Interviewer: The target is the TdcF protein from Oscillibacter, with this sequence: MKSAWSTPSAPRPSSWIAQVSKSDALGAAWVSGLISQEAGGEVITGTSVAEQTRLILENLKNIVEDMGLTMEHIIKTNIFMRDLKDFNEMDAVYRRYFNSENPPARQCVEAGVWGGLDVEISAVVVLR

The starting binder is a nanobody: QVQLVESGGGLVQAGDSLRLSCAASGRTSDIYAMAWFRQAPGKEREFVAAIDWDFNFIYYADSVRGRFTISKDNAKNTVNLRMNSLKSEDTAIYYCAALVGDPDKPPPDPENYDYWGQGTQVTVSS

This is the structural model for those sequences.
């Protein structure tokens, strides 16, 4: 069974996009791309790549914890950056949220990011 | 080919609230974002608030954060600005603007907006 799920503890997208899409058959969930945004929907502009990454990963943490899971259940992250020259700044923050002994798979590429921001991250989570 | 009509302006006392509305008509399916800007006499037009049409991304100028709330009603193609705790420095003509077609442009920049309303006056007396 596929189902949409969301929490008010993190930004919720429009009605055409699920914050989280779960598959019971796959035992996994897909978290939509997160940007530098507060849970109430305000985009936070004019901040560093480090601060954008921090807010994104706090939102991701809130999502997984409200699902009854932890950041250890994340098996994949997809990272989109406006400019890869800022990779080390993003990565320094990113490392604070994951275990180096069992990290998720990761993709990081250069791309345009909505709202004039510099970082967007989506994730895949195992449900058990 | 988008027309924007603002309403809800008026004269109020400092500390009062007002609600502005902007109705969009025409080729509204191309709208990426809608915004409120304002211009006081002798000053440049300044950004107030914006909302993304598809994703509900919300933007506020620092001077209004916590006091103003932007929202949208997709069924009516309208964007609303609820203005609480109004101050005399909020006195201005308030303009609605629409951005079409380019999701990479930052919504606060007035030069990125393609269509503009005629404005509605808000006057805050002390």
């Amino acid at each position: 069974m596929k189902s949409a799920w969301s929490t008010p503890s993190a930004p919720r997208p429009s009605s055409w996009i699920a914050q989280v899409s779960k598959s019971d058959a796959l035992g996994a969930a897909w978290v939509s791309g997160l940007i530098s945004q507060e849970a109430g929907g305000e985009v936070i502009t004019g901040t560093s790549v480090a601060e954008q990454t921090r807010l994104i990963l706090e939102n991701l943490k809130n999502i997984v914890e409200d699902m009854g899971l932890t950041m250890e259940h994340i098996i994949k992250t997809n990272i989109f950056m406006r400019d890869l020259k800022d990779f080390n700044e993003m990565d320094a923050v990113y490392r604070r949220y994951f275990n180096s002994e069992n990290p998720p798979a990761r993709q990081c590429v250069e791309a345009g990011v909505w709202g004039g921001l510099d970082v967007e991250i989506s994730a895949v989570v195992v449900l058990r | 080919q988008v027309q924007l009509v603002e309403s809800g302006g008026g004269l109020v006392q400092a500390g009062d609230s007002l609600r502005l509305s902007c109705a969009a008509s025409g080729r509204t399916s191309d709208i990426y974002a809608m915004a409120w800007f304002r211009q006081a006499p002798g000053k440049e037009r300044e950004f107030v608030a914006a909302i993304d049409w598809d994703f509900n991304f919300i933007y506020y100028a620092d001077s209004v954060r916590g006091r103003f709330t932007i929202s949208k009603d997709n069924a009516k193609n309208t964007v609303n600005l609820r203005m609480n705790s109004l101050k005399s420095e909020d006195t201005a003509i308030y303009y609605c603007a629409a951005l079409v077609g380019d999701p990479d442009k930052p919504p606060p920049d007035p030069e990125n907006y393609d269509y503009w309303g005629q404005g509605t006056q808000v006057t805050v007396s002390s």

Where do they meet?

Designer: On target loops that include Ser14, Ile17, Ile35, Gln37, Gly40 to Val43, Thr45, and Gly112 to Gly116. The structures are computer models, and every outcome is predicted from them rather than measured. Numbering is sequential along each chain, not by antibody convention.

Interviewer: The first trial makes p.Asp54Ser and p.Asn56Gly in the binder's CDR2 loop. What happens?

Designer: Asp54 has a backbone hydrogen bond with target Ser14, while Asn56 only brushes target Pro13, Ser14, Gln37 and Gly41. The variant is expected to bind about as well, so the start remains the running best. The Ser14 bond goes, as does one between binder Ile58 and target Gly41, but a new salt bridge from binder Asp104 to target Arg82 may compensate.

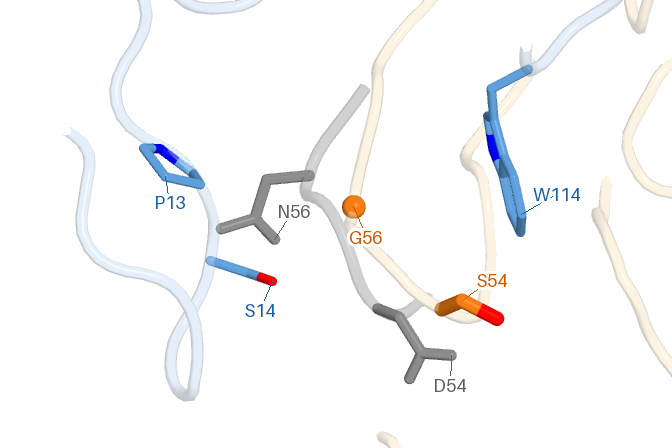
Mutations p.Asp54Ser and p.Asn56Gly, with old side chains gray, new ones orange, and target Pro13, Ser14 and Trp114 blue. Each close-up shows one of several predicted models, with close polar atoms joined by dashes; the text counts only contacts that most of the models share.

Interviewer: What about p.Tyr32Trp with p.Asn56Ser?

Designer: Tyr32, in CDR1, rests against target Trp114, and Asn56 has those glancing contacts. This is expected to be a weaker binder than the running best. No reliable pose emerges, so crowding by the larger ring is only a guess.

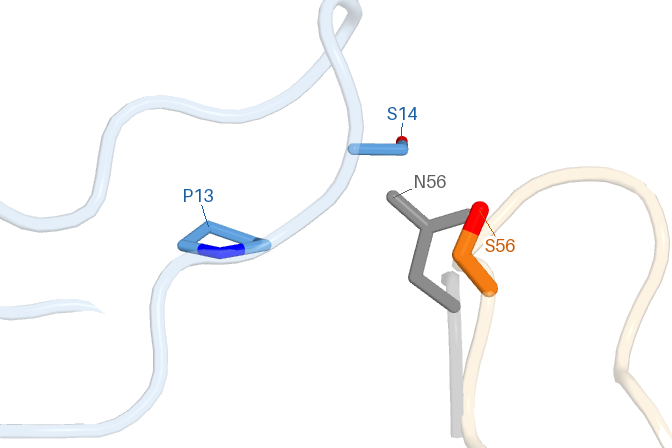
Mutation p.Asn56Ser near target Pro13 and Ser14.

Interviewer: And p.Asp52Thr with p.Asp54Ser?

Designer: Asp52, also in CDR2, has no lasting target contact, and Asp54 bonds to target Ser14. The result is expected to be a much stronger binder and becomes the running best. Thr52 still has no steady partner, and Ser54 just grazes Ser14. The gains appear in CDR3: Pro103 and Asp104 form backbone hydrogen bonds with target Gly115 and Gly116, respectively, and Asp104 pairs with target Arg82. Removing negative charge may let the loops settle differently, though the local contacts don't explain the gain.

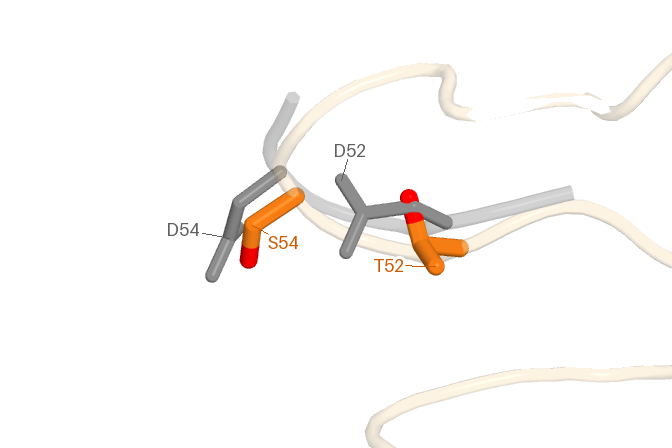
Binder mutations p.Asp52Thr and p.Asp54Ser.

Interviewer: With those carried forward, how do p.Pro106Leu and p.Pro107Asp fare?

Designer: Both CDR3 prolines lightly touch target Gly115. Replacing them is expected to give a weaker binder. Neither new residue holds a contact, and despite some added CDR2 packing, the binder loses its Gly115 bond, Arg82 salt bridge and Thr45 packing. The rigid prolines may help shape CDR3.

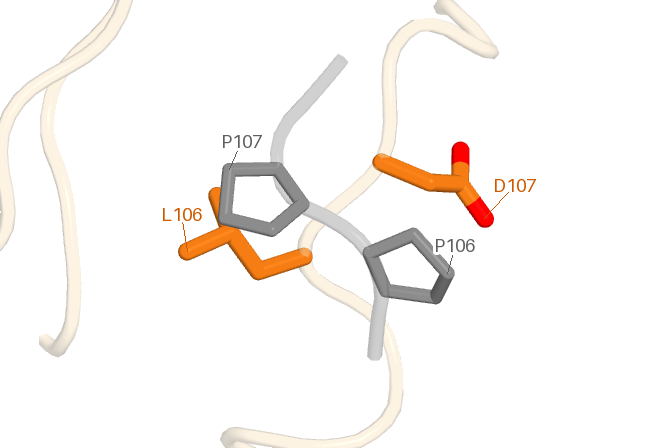
Mutations p.Pro106Leu and p.Pro107Asp, with the old binder overlaid on the new pose.

Interviewer: What comes of p.Phe57Asn and p.Tyr59Ile?

Designer: In CDR2, Phe57 nestles among target Ile35, Gln37, Val43 and Trp114, and Tyr59 lies against target Val43 and Thr45. A much weaker binder is expected, with no dependable pose. This largely nonpolar patch probably favors broad rings, but the two effects can't be separated.

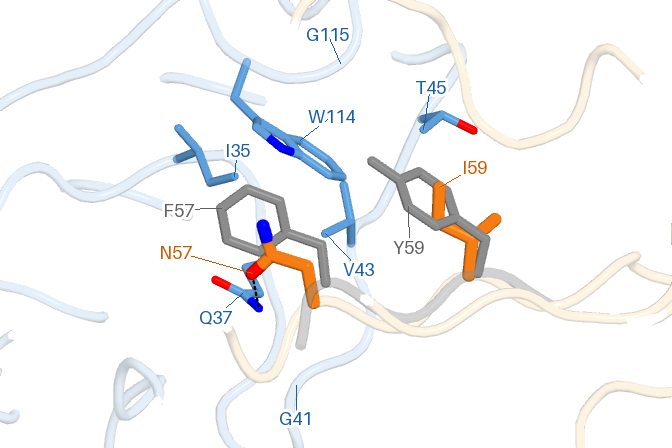
Mutations p.Phe57Asn and p.Tyr59Ile with target Ile35, Gln37, Val43, Thr45 and Trp114.

Interviewer: How about p.Ile58Pro with p.Pro107Phe?

Designer: The backbone of Ile58, in CDR2, hydrogen-bonds to the target backbone at Gly41 and Val43. Pro107 skims target Gly115. This pair is expected to make a much weaker binder, and its placement is uncertain. Proline lacks an amide hydrogen, so it could disrupt the backbone pairing.

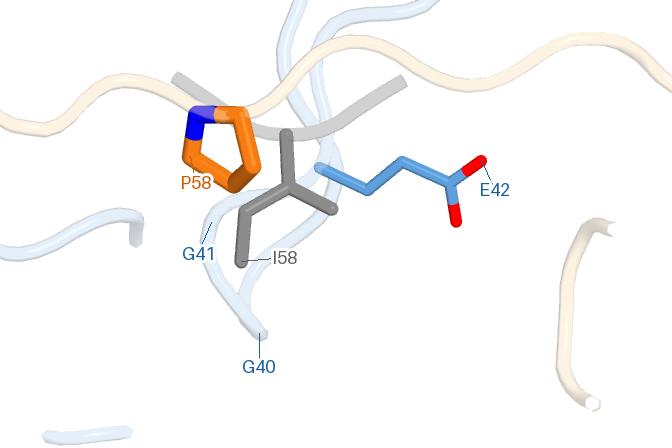
Mutation p.Ile58Pro beside target Gly40, Gly41 and Glu42.

Interviewer: And p.Tyr32Leu with p.Phe57Ile?

Designer: Both original rings press on target Trp114, with Phe57 also reaching Ile35, Gln37 and Val43. The variant is expected to be a weaker binder. Leu32 has no steady contact, and Ile57 loses Gln37 while keeping its other partners. Smaller aliphatic side chains seem to cover this surface less fully.

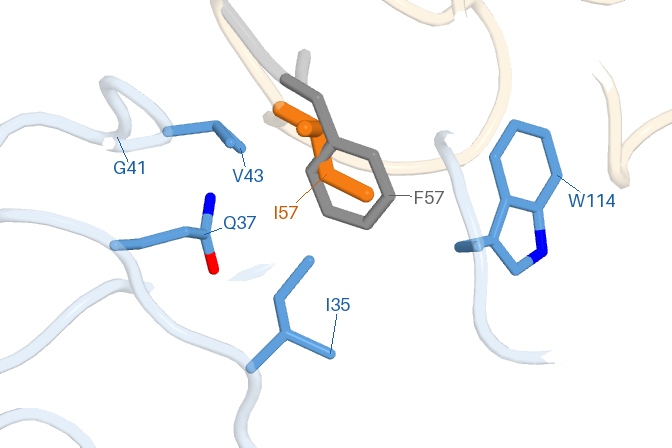
Mutation p.Phe57Ile among target Ile35, Gln37, Val43 and Trp114.

Interviewer: What do p.Phe55Gly and p.Lys105Leu do?

Designer: Phe55, in CDR2, sits against target Ile17 and Trp114, while Lys105, in CDR3, grazes target Gly115. The expectation is a much weaker binder. There is no trustworthy pose, but losing the ring's hydrophobic contact is a plausible cause.

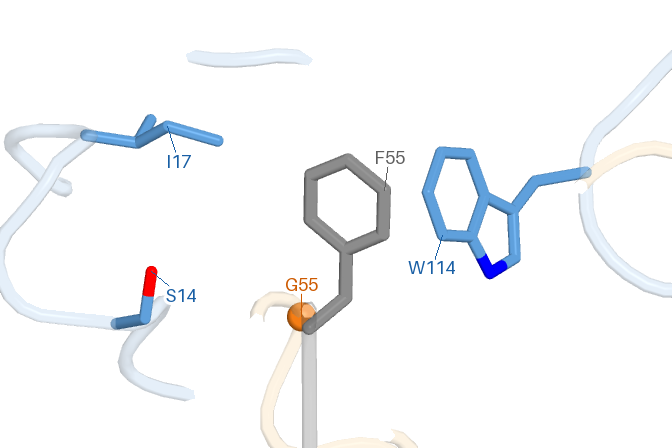
Mutation p.Phe55Gly near target Ser14, Ile17 and Trp114.

Interviewer: What about p.Ile58Leu with p.Asp104Thr?

Designer: Ile58 pairs with the target backbone at Gly41 and Val43. Asp104 has the salt bridge to target Arg82 and the backbone bond to Gly116. This is expected to be a stronger binder, making it the running best. Those backbone bonds persist, while Leu58 adds packing against target Gly41 and Thr104 against target Gly112. Glycines leave the backbone accessible, and a closer fit there may outweigh the lost salt bridge, though neither mutation can be credited alone.

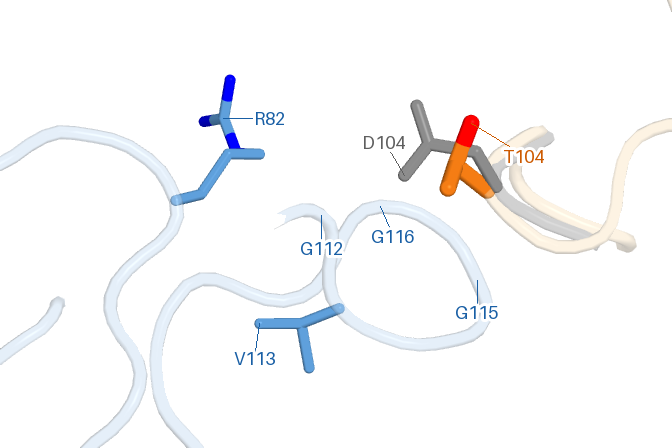
Mutation p.Asp104Thr with target Arg82, Gly112 and Gly116.

Interviewer: Building on that design, what about p.Tyr59Lys and p.Lys105Arg?

Designer: Tyr59 covers target Val43 and Thr45, and Lys105 brushes target Gly115. A much weaker binder is expected. Lys59 hydrogen-bonds to Thr45 but gives up the packing, and Arg105 stays peripheral. New contacts elsewhere, including binder Thr52 against target Trp114, apparently can't make up for the ring.

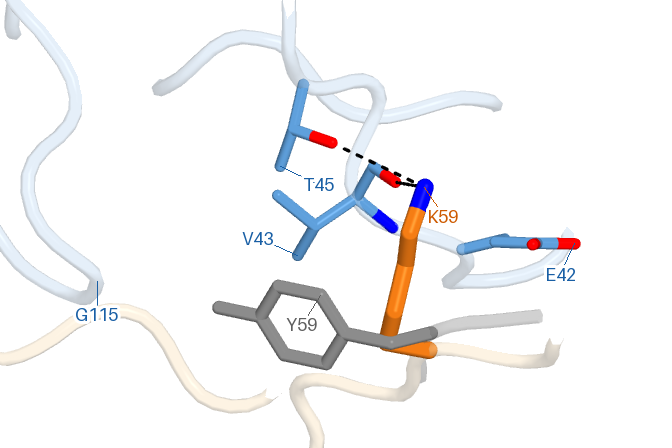
Mutation p.Tyr59Lys beside target Glu42, Val43 and Thr45.

Interviewer: And p.Leu58Pro with p.Thr104Ile?

Designer: Leu58 bonds to target Gly41 and Val43, while Thr104 meets target Gly112 and Gly116. The variant is expected to be a much weaker binder and can't be placed reliably. Proline may again disturb the backbone pairing, although losing threonine's hydroxyl could also matter.

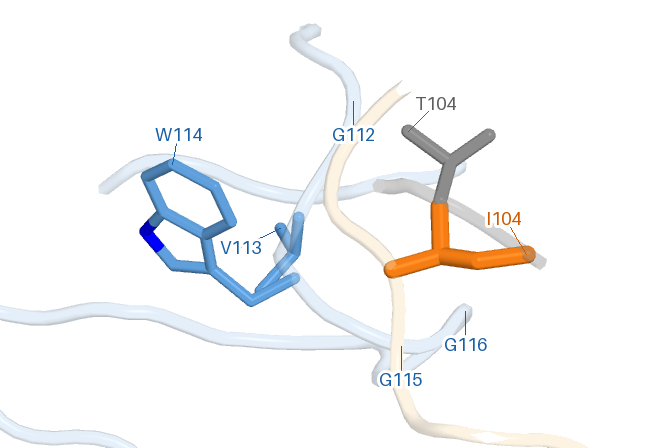
Mutation p.Thr104Ile overlaid on the earlier design's pose, beside target Gly112 to Gly116.

Interviewer: How do p.Phe55Asp and p.Tyr59Lys fare?

Designer: Phe55 leans on target Ile17 and Trp114, and Tyr59 on target Val43 and Thr45. Together the mutations are expected to yield a much weaker binder, with an unresolved pose. Burying charges against nonpolar groups is costly, which may be the reason.

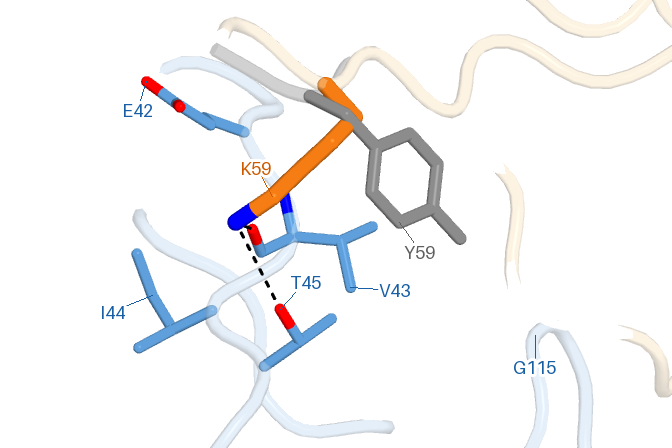
Mutation p.Tyr59Lys near target Glu42 to Thr45.

Interviewer: What happens with p.Phe55Leu and p.Lys105Asn?

Designer: Phe55 spans target Ile17 and Trp114, and Lys105 skims target Gly115. This one is expected to be a weaker binder. Leu55 keeps Trp114 but loses Ile17, and Asn105 makes only light contact. Binder Pro106 and Pro107 gain packing, but Ser54 loses the backbone bond to target Ser14 that it has in the running best. Leucine seems only a partial substitute for the ring.

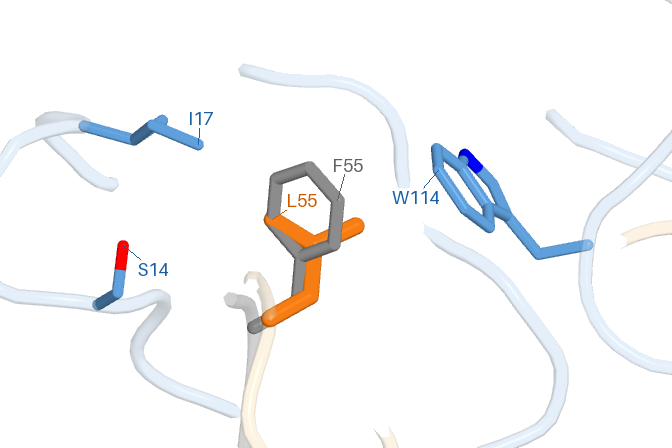
Mutation p.Phe55Leu with target Ser14, Ile17 and Trp114.

Interviewer: And p.Phe55Gly with p.Asn56Gly?

Designer: Phe55 has those same partners, and Asn56 grazes target Ser14 and Gly41. Here a much weaker binder is expected. Gly55 merely brushes Ser14, Gly56 has no stable contact, and the Ser54 bond disappears. The missing ring is the likely cause, perhaps compounded by a floppier loop.

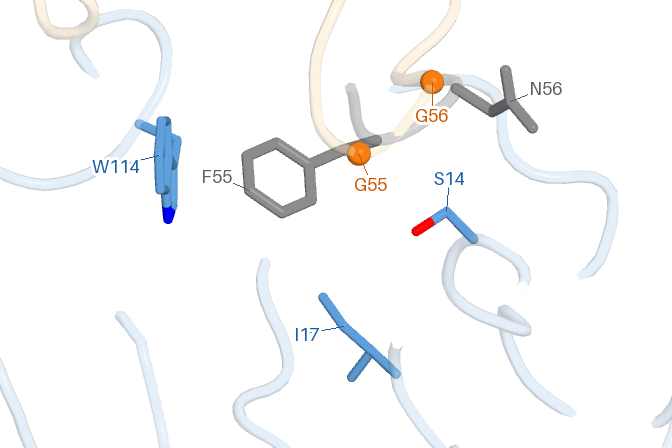
Mutations p.Phe55Gly and p.Asn56Gly near target Ser14, Ile17 and Trp114.

Interviewer: What about p.Tyr59Val with p.Pro106Val?

Designer: Tyr59 rests on target Val43 and Thr45, while Pro106 lightly meets target Gly115. The result is expected to be a much weaker binder. Val59 only skims target Val43 and Trp114, and Val106 remains marginal, though binder Pro107 gains packing on Gly115. Valine is probably too short to replace tyrosine.

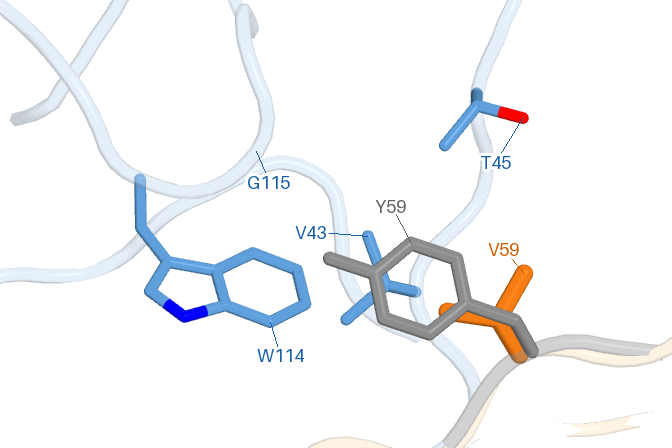
Mutation p.Tyr59Val with target Val43, Thr45 and Trp114.

Interviewer: Which design is best overall?

Designer: The one carrying p.Asp52Thr, p.Asp54Ser, p.Ile58Leu and p.Asp104Thr. It is expected to be a much stronger binder than the start, with moderate confidence in its modelled interface. Its sequence is: QVQLVESGGGLVQAGDSLRLSCAASGRTSDIYAMAWFRQAPGKEREFVAAITWSFNFLYYADSVRGRFTISKDNAKNTVNLRMNSLKSEDTAIYYCAALVGDPTKPPPDPENYDYWGQGTQVTVSS

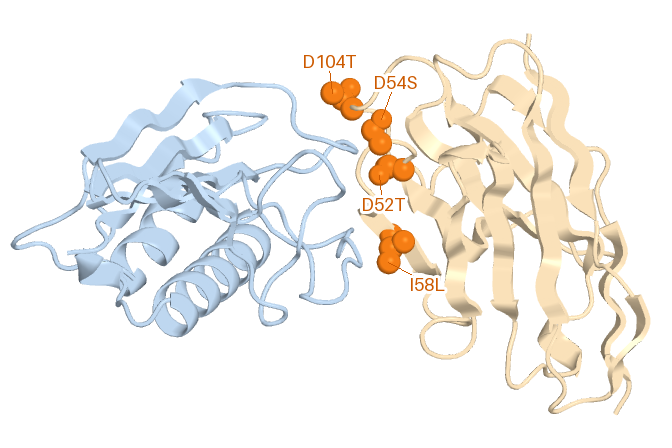
The final complex, with the target pale blue, the binder pale orange, and side chains that differ from the start as orange spheres.

Interviewer: So what does this target want from a binder?

Designer: The predictions favor aromatic side chains over its hydrophobic patches: binder Tyr32, Phe55 and Phe57 around target Trp114, and binder Tyr59 over target Val43 and Thr45. They also favor backbone pairing, from binder Leu58 to target Gly41 and Val43, and from binder Pro103 and Thr104 to target Gly115 and Gly116. Small, neutral polar residues suit binder positions 52, 54 and 104. Binder Tyr60 and Arg65 contact target Glu42, but no trial varies them.

Because the mutations come in pairs, individual preferences are inferences. With that caution, the predictions argue against shrinking or charging the aromatic positions, putting proline at binder position 58, or replacing the binder's prolines at 106 and 107.